# Tuning a nanobody against a DUF3277 family protein

The target was a DUF3277 family protein, and its binding site combined strands, loops and a helical surface.

Target sequence: MGKIKTYNPKEVTVAFGNHIVTGYADDSFITIDPNGDGVTKKVGCDGEIVRSISPDDTYIVKITVLQTSDTNSFLQERFAEDRQTGNGMFPILIKDLKGGMVFSTDAAWPIKPASRGFGKESTNREWELHTGSGNLTE

Starting nanobody sequence: QVQLQESGGGLVQAGGSLRLSCAASGSVSSLYSMGWYRQAPGKQRELVAVIAYRYTRYADSVKGRFTISRDNAKNTVYLQMDSLRPEDTAVYYCNAIDRSNLDLRYWGQGTQVTVSS

Computed backbone of the complex, before any changes:
């Protein structure tokens, strides 16, 4: 059982599939929680989604971006595709500034539409992603 | 360092098919994703299709007509283009993202696809 890891967006590069996450708010953090619920994805067989509990290494990734970030469009499209076909999952790769591996998973998905960030004039959008098995460096 | 070489472009009539190939050479084990972009005259370069591991994604304008695939043994990505339309006319560029440095992107020189009506 590991501890939640928190990163300043200026410390890492985050890829969702081929999309590089941009448009962070000044107060944004990226969190990686190694205490996922053990649910893993199953994709592609005959259009049926099968999700199963794994005893290993699932994660919860949270990320906050400005509402104008292109990342919102990417994640909204992935969420819609996953609900429609079960095939909206995408890999995550996170690297530090020197190219060292921080986190990887072959399968991640948004569990719900983005929530509005806190504050009366907030333009932040928070996304919660669940993953299958992943590798967190530390 | 990785070099990308496209092939398979050409002239085809509307409704026809082409298959583009992009062979990667050099430090190919460093590649995370590969894909295809296109740029029509007077337009910005746009994503056509991308593949990373089992993840694929297509532009809405090509869904159902184009299929991306990858041969890991040959380090080659393919774009099968069926039911071609004149609006698919563009220069098609192969692209790859480095696994070790996600800001590092490799581009091919491009291959022209022309679809006559």

Residues are numbered sequentially along each chain, not by an antibody convention. The site included the target's loop residues G17, N18 and M89 to P91, strand residues T13, A15, L93 and K95, and helical residues F74, E77 and R78. The nanobody met it with its three binding loops, CDR1, CDR2 and CDR3.

All structures and outcomes were computed rather than measured, so every effect on binding is a prediction.

## 1. S100M

Relative to the starting design, S100M made the predicted interaction neither stronger nor weaker. In CDR3, serine only grazed the target's K95 and G99, and the longer methionine did no more. Serine was kept.

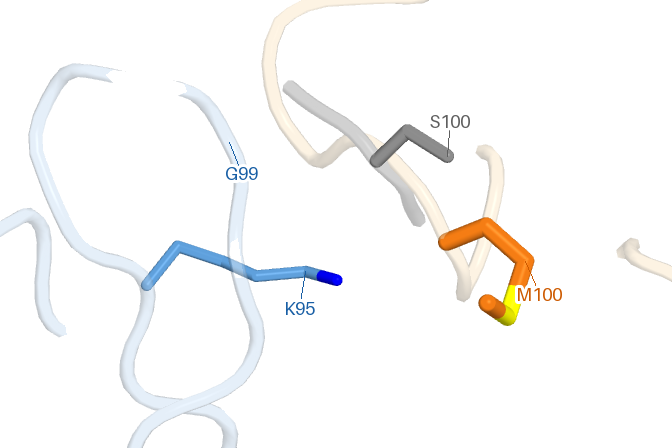
S100M is shown with the old side chain in gray, the new one in orange, and target residues K95 and G99 in blue. These views use one predicted model apiece and draw its polar contacts as dashes; the text goes by what most predictions agree on, which may be fewer bonds.

## 2. Y32H+I97L+L102G

The main point about Y32H+I97L+L102G was that it weakened the predicted interaction. In CDR1, Y32 had hydrogen-bonded to the target's G17 backbone and rested against G17, P91 and L93. In CDR3, I97 had met the target's N18, while L102 covered its T13, A15, L93 and K95.

The mutant could not be placed reliably and was dropped. A smaller ring and a missing leucine side chain plausibly cost packing, but no single substitution could be blamed.

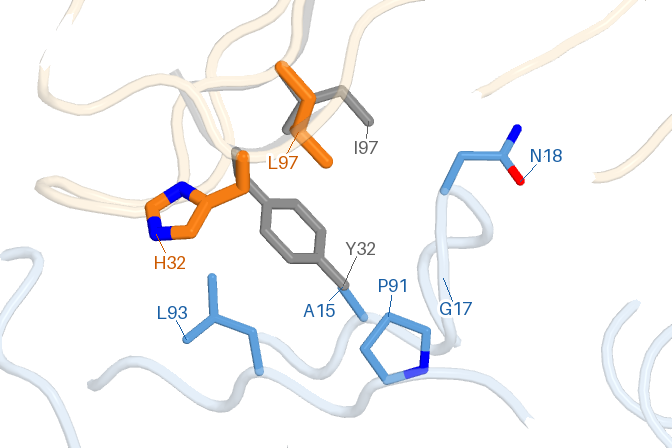
Y32H and I97L are overlaid on the earlier pose, near target residues G17, N18, P91 and L93.

## 3. S100Y

For S100Y, the predicted effect on binding was neutral. Like serine and methionine, tyrosine merely brushed the target's K95 and G99, suggesting that this position lay at the tolerant rim of the interface. Serine again stayed.

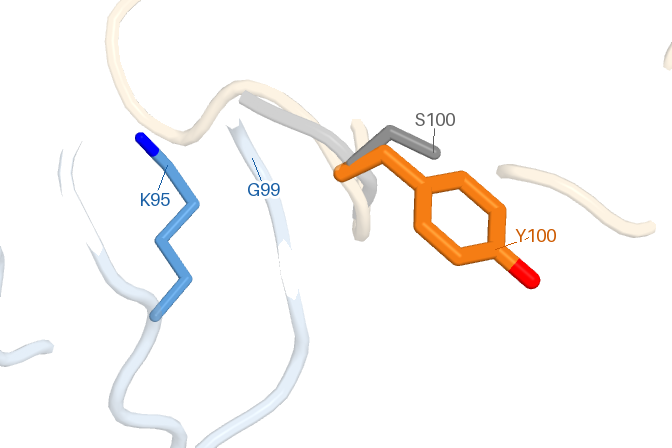
S100Y is shown beside target residues K95 and G99.

## 4. Y32N

Had Y32N been adopted, the target would be expected to be held more weakly. No dependable bound structure emerged. Asparagine can form hydrogen bonds, but it probably lacked the reach and broad surface that let tyrosine engage the target's G17, P91 and L93 together.

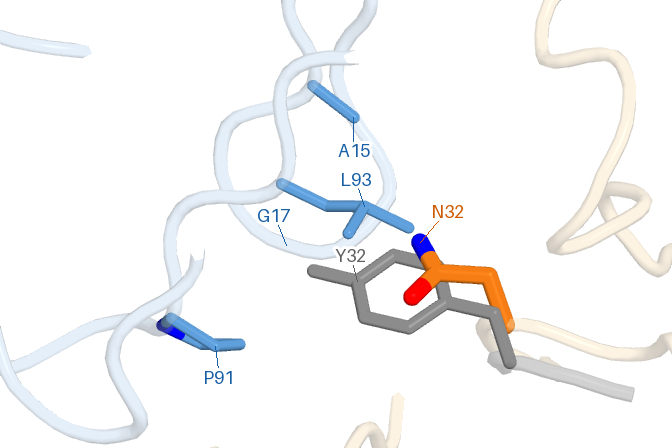
Y32N is shown with target residues A15, G17, P91 and L93.

## 5. L102F

Against the best design so far, still the starting one, L102F was predicted to give a poorer binder. Leucine had lain across the target's strands at T13, A15, L93 and K95, whereas the mutant's placement was uncertain. Phenylalanine is also hydrophobic, so its larger, rigid ring may have been the difficulty. Leucine was retained.

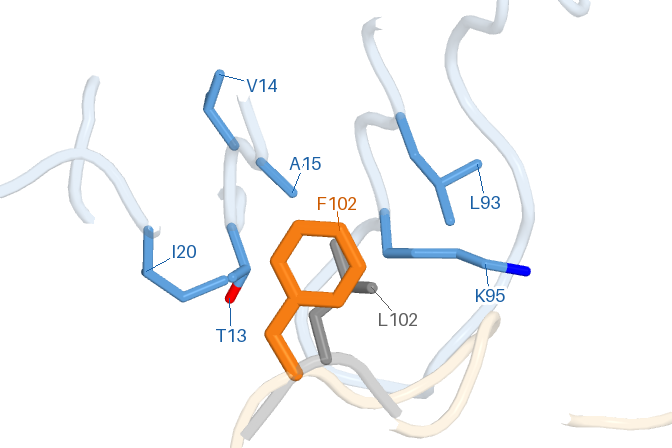
L102F is overlaid on the earlier pose, near target residues T13, A15, L93 and K95.

## 6. S33R

Relative to the best design so far, S33R made the modeled interaction weaker. The small CDR1 serine had only skimmed the target's N18. A long, charged arginine may have crowded that loop, although no trustworthy pose was available to confirm this. The substitution was discarded.

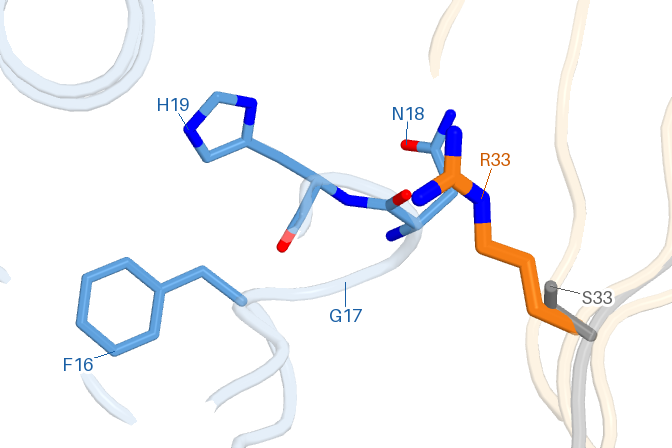
S33R is overlaid on the earlier pose, beside target residues F16, G17, N18 and H19.

## 7. Y32W

The thing to know about Y32W was that it strengthened the predicted interaction. Tryptophan preserved the hydrogen bond to the target's G17 backbone and the packing against P91 and L93, while trading packing on G17 for contact with I92. Its indole pairs an NH donor with a broad nonpolar face, which probably suited an exposed backbone beside hydrophobic side chains. Y32W was carried forward.

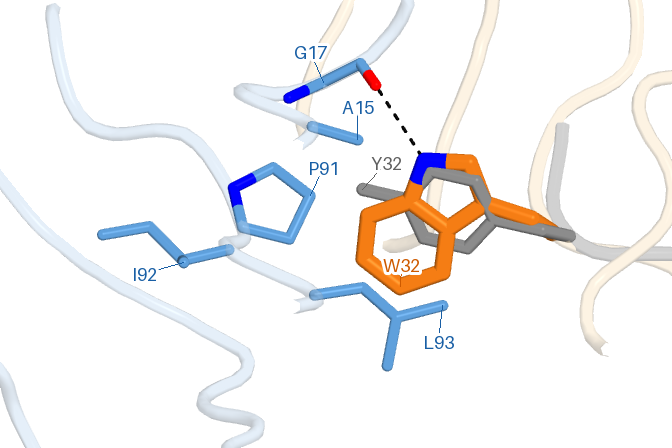
Y32W is shown with target residues G17, P91, I92 and L93.

## 8. W32F

For W32F, the computed effect on binding was unfavorable. Phenylalanine lay against the target's G17, P91 and L93, but lost the I92 contact and had no side-chain donor for the G17 backbone. A new hydrogen bond from the binder's R105 to the target's N18 backbone apparently did not compensate. Both ring size and hydrogen bonding seemed to matter, and W32 stayed.

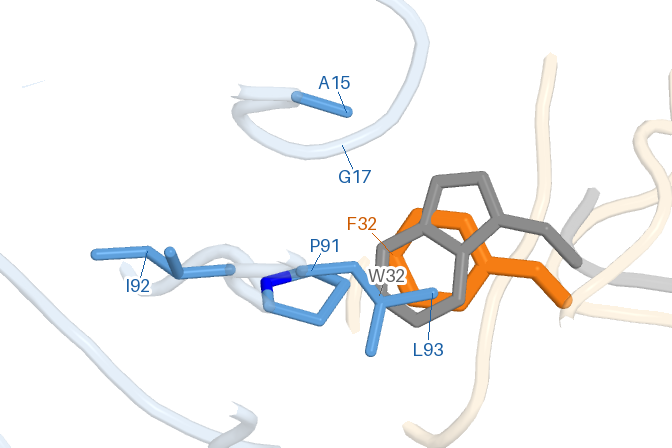
W32F is shown with target residues G17, P91, I92 and L93.

## 9. W32Y+Y53N+L102Q

Had W32Y+Y53N+L102Q been adopted, the predicted hold on the target would have been far weaker. The mutant, which had no reliable pose, undid the favorable tryptophan substitution and removed the CDR2 ring that leaned on the target's D106. It also put a polar amide where leucine, in the W32 design, met the target's T13 and A15. The individual costs could not be separated.

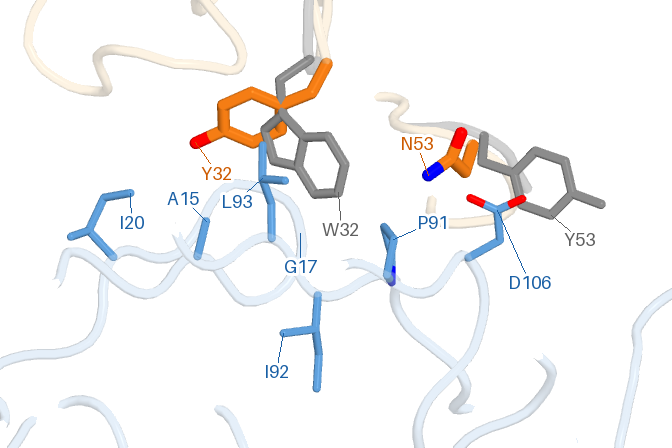
W32Y and Y53N are overlaid on the earlier pose, near target residues G17, P91, L93 and D106.

## 10. L102F with W32 in place

Against the best design so far, L102F was predicted to give a much poorer binder. Leucine had contacted the target's T13 and A15, and once again the phenylalanine mutant could not be positioned with confidence. Losses in both backgrounds suggested that this strand surface preferred leucine's branched shape to a ring. L102 stayed.

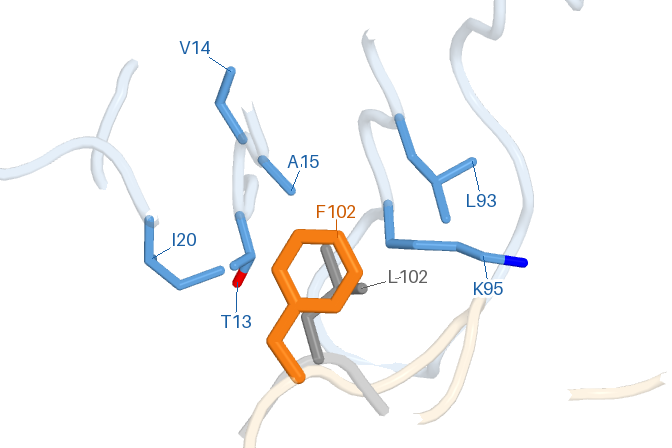
L102F is overlaid on the earlier pose, beside target residues T13, A15, I20 and L93.

## 11. Y55W

Relative to the best design so far, Y55W made the predicted interaction far stronger. In CDR2, tyrosine had packed against the target's G17, F74, R78, F90 and P91 and hydrogen-bonded to N18. Tryptophan instead nestled among G17, N18, F90 and P91 and hydrogen-bonded to the M89 backbone.

The gain came despite lost packing on the helix. The indole probably fitted better between the target's loops, with its donor well placed for a backbone carbonyl. Y55W was carried forward alongside Y32W.

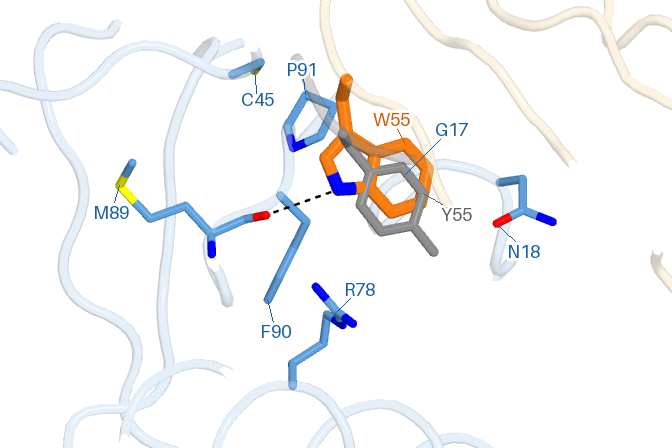
Y55W is shown with target residues G17, N18, M89, F90 and P91.

## 12. A52T

The main point about A52T was that it left the predicted interaction essentially alone. Threonine turned a glancing CDR2 contact with the target's P91 into packing, and the binder's S33 settled against the target's N18. Added contacts thus did not guarantee a gain, and the mutant was not adopted.

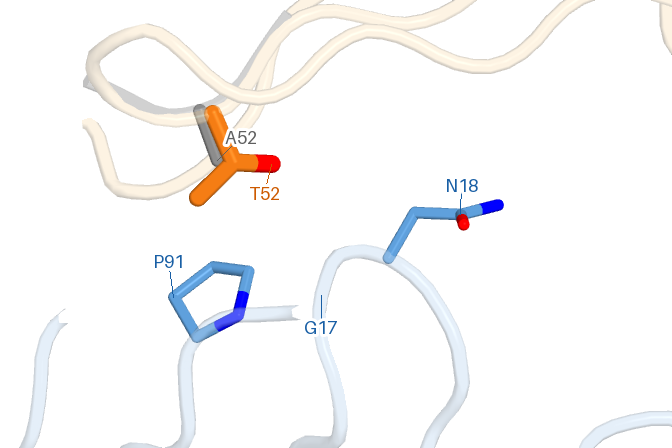
A52T is shown with target residues G17, N18 and P91.

## 13. V50H+A52T+S100T

For V50H+A52T+S100T, the predicted effect on binding was favorable. In CDR2, H50 lay against the target's N18 as valine had, and T52 again pressed on its P91. T100 remained at the fringe of the target's K95 and G99.

Elsewhere, the binder's W55 gained packing on the target's F74, while the binder's R57 and D103 formed hydrogen bonds to the target's N18 and T13, respectively. The binder's Y53 lost its packing on the target's D106, and R57 no longer sat near the like charge of the target's R78.

These indirect changes may have explained the gain. A52T alone had been neutral, but neither other substitution was isolated, so the credit belonged to the set. All three were carried forward.

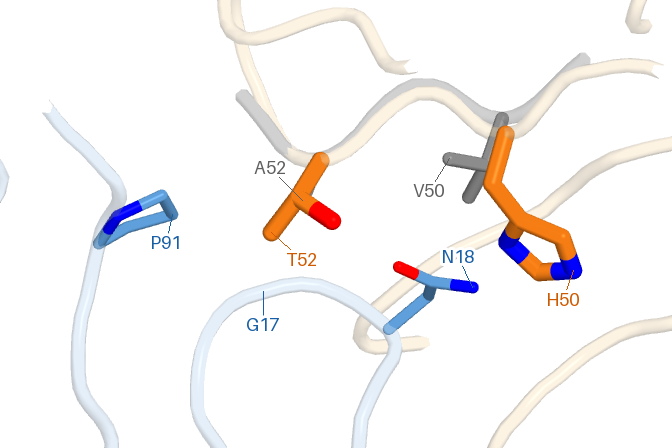
V50H and A52T are shown with target residues G17, N18 and P91.

## 14. R99L

Had R99L been adopted, the target would be expected to be held far more weakly. Both side chains rested on the target's L93, so the direct contact did not explain the result. However, the binder's L102 lost its packing on the target's K95, and the binder's D103 lost its hydrogen bond to the target's T13. Arginine may therefore have helped hold CDR3 in shape.

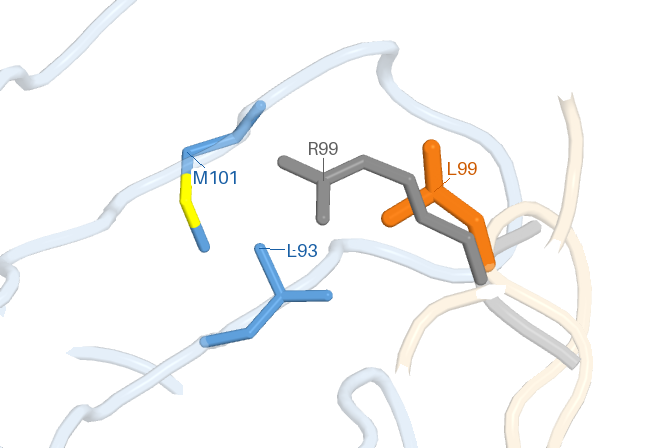
R99L is shown with target residues L93 and M101.

## 15. T56L

Against the best design so far, T56L was predicted to leave binding about unchanged. Neither residue at this CDR2 position made a persistent target contact, so the added hydrophobic surface presumably went unused. The binder's T52 gained packing on the target's G17 without evident benefit. T56 was kept.

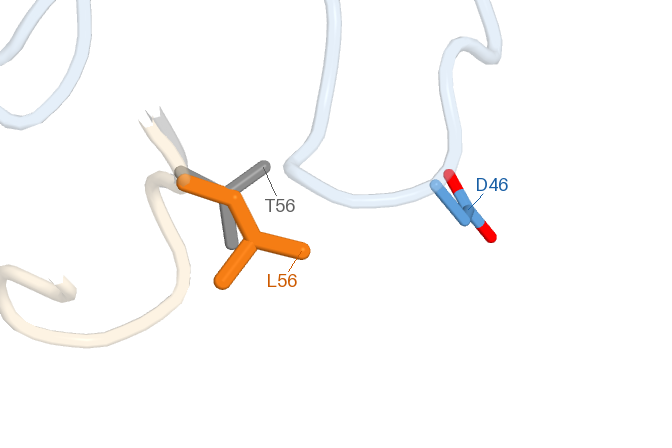
T56L is shown with target residue D106.

## 16. Y53R

Relative to the best design so far, Y53R made the predicted interaction neither stronger nor weaker. Arginine formed a salt bridge with the target's D106, which tyrosine by now scarcely reached, and the binder's T52 again met the target's G17. The cost of stripping water from the charges may have offset their attraction. Y53 was kept.

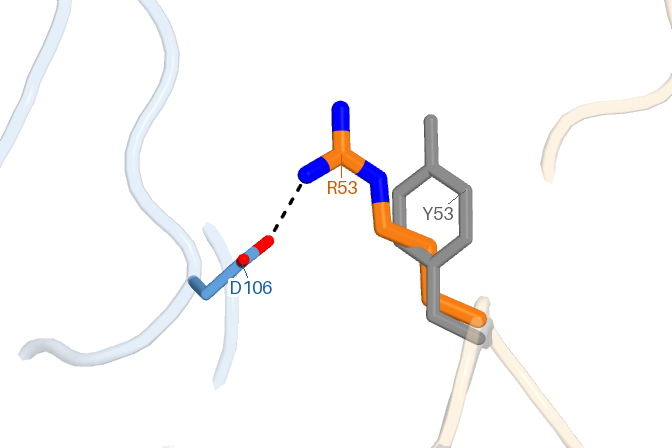
Y53R is shown with target residue D106.

## The resulting design

The best design overall was Y32W+V50H+A52T+Y55W+S100T. It was predicted to bind far better than the starting nanobody, and its interface was modeled with confidence.

Final sequence: QVQLQESGGGLVQAGGSLRLSCAASGSVSSLWSMGWYRQAPGKQRELVAHITYRWTRYADSVKGRFTISRDNAKNTVYLQMDSLRPEDTAVYYCNAIDRTNLDLRYWGQGTQVTVSS

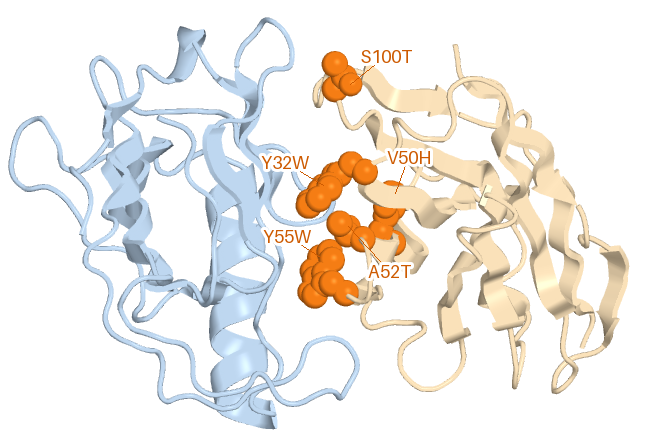
The final complex is shown with the target in pale blue, the binder in pale orange, and side chains that differ from the start as orange spheres.

## What this target wants from a binder

The predictions favored large aromatic side chains that also donate a hydrogen bond at binder positions 32 and 55. Tryptophans there flanked the target's P91 and bonded to its backbone at G17 and M89, respectively. In CDR3, they favored leucine at 102, over the target's strands, and arginine at 99, possibly as a support for the loop. H50, T52 and T100 were favored as a group. Salt bridges from the binder's R54, R57 and K63 to the target's E48, E77 and E81 also appeared in the final model, although their value was not tested.

The predictions argued against asparagine or phenylalanine at binder position 32, arginine at 33, leucine at 99 and phenylalanine at 102. The single substitutions tried at 52, 53, 56 and 100 made little predicted difference, even when they added packing or a salt bridge.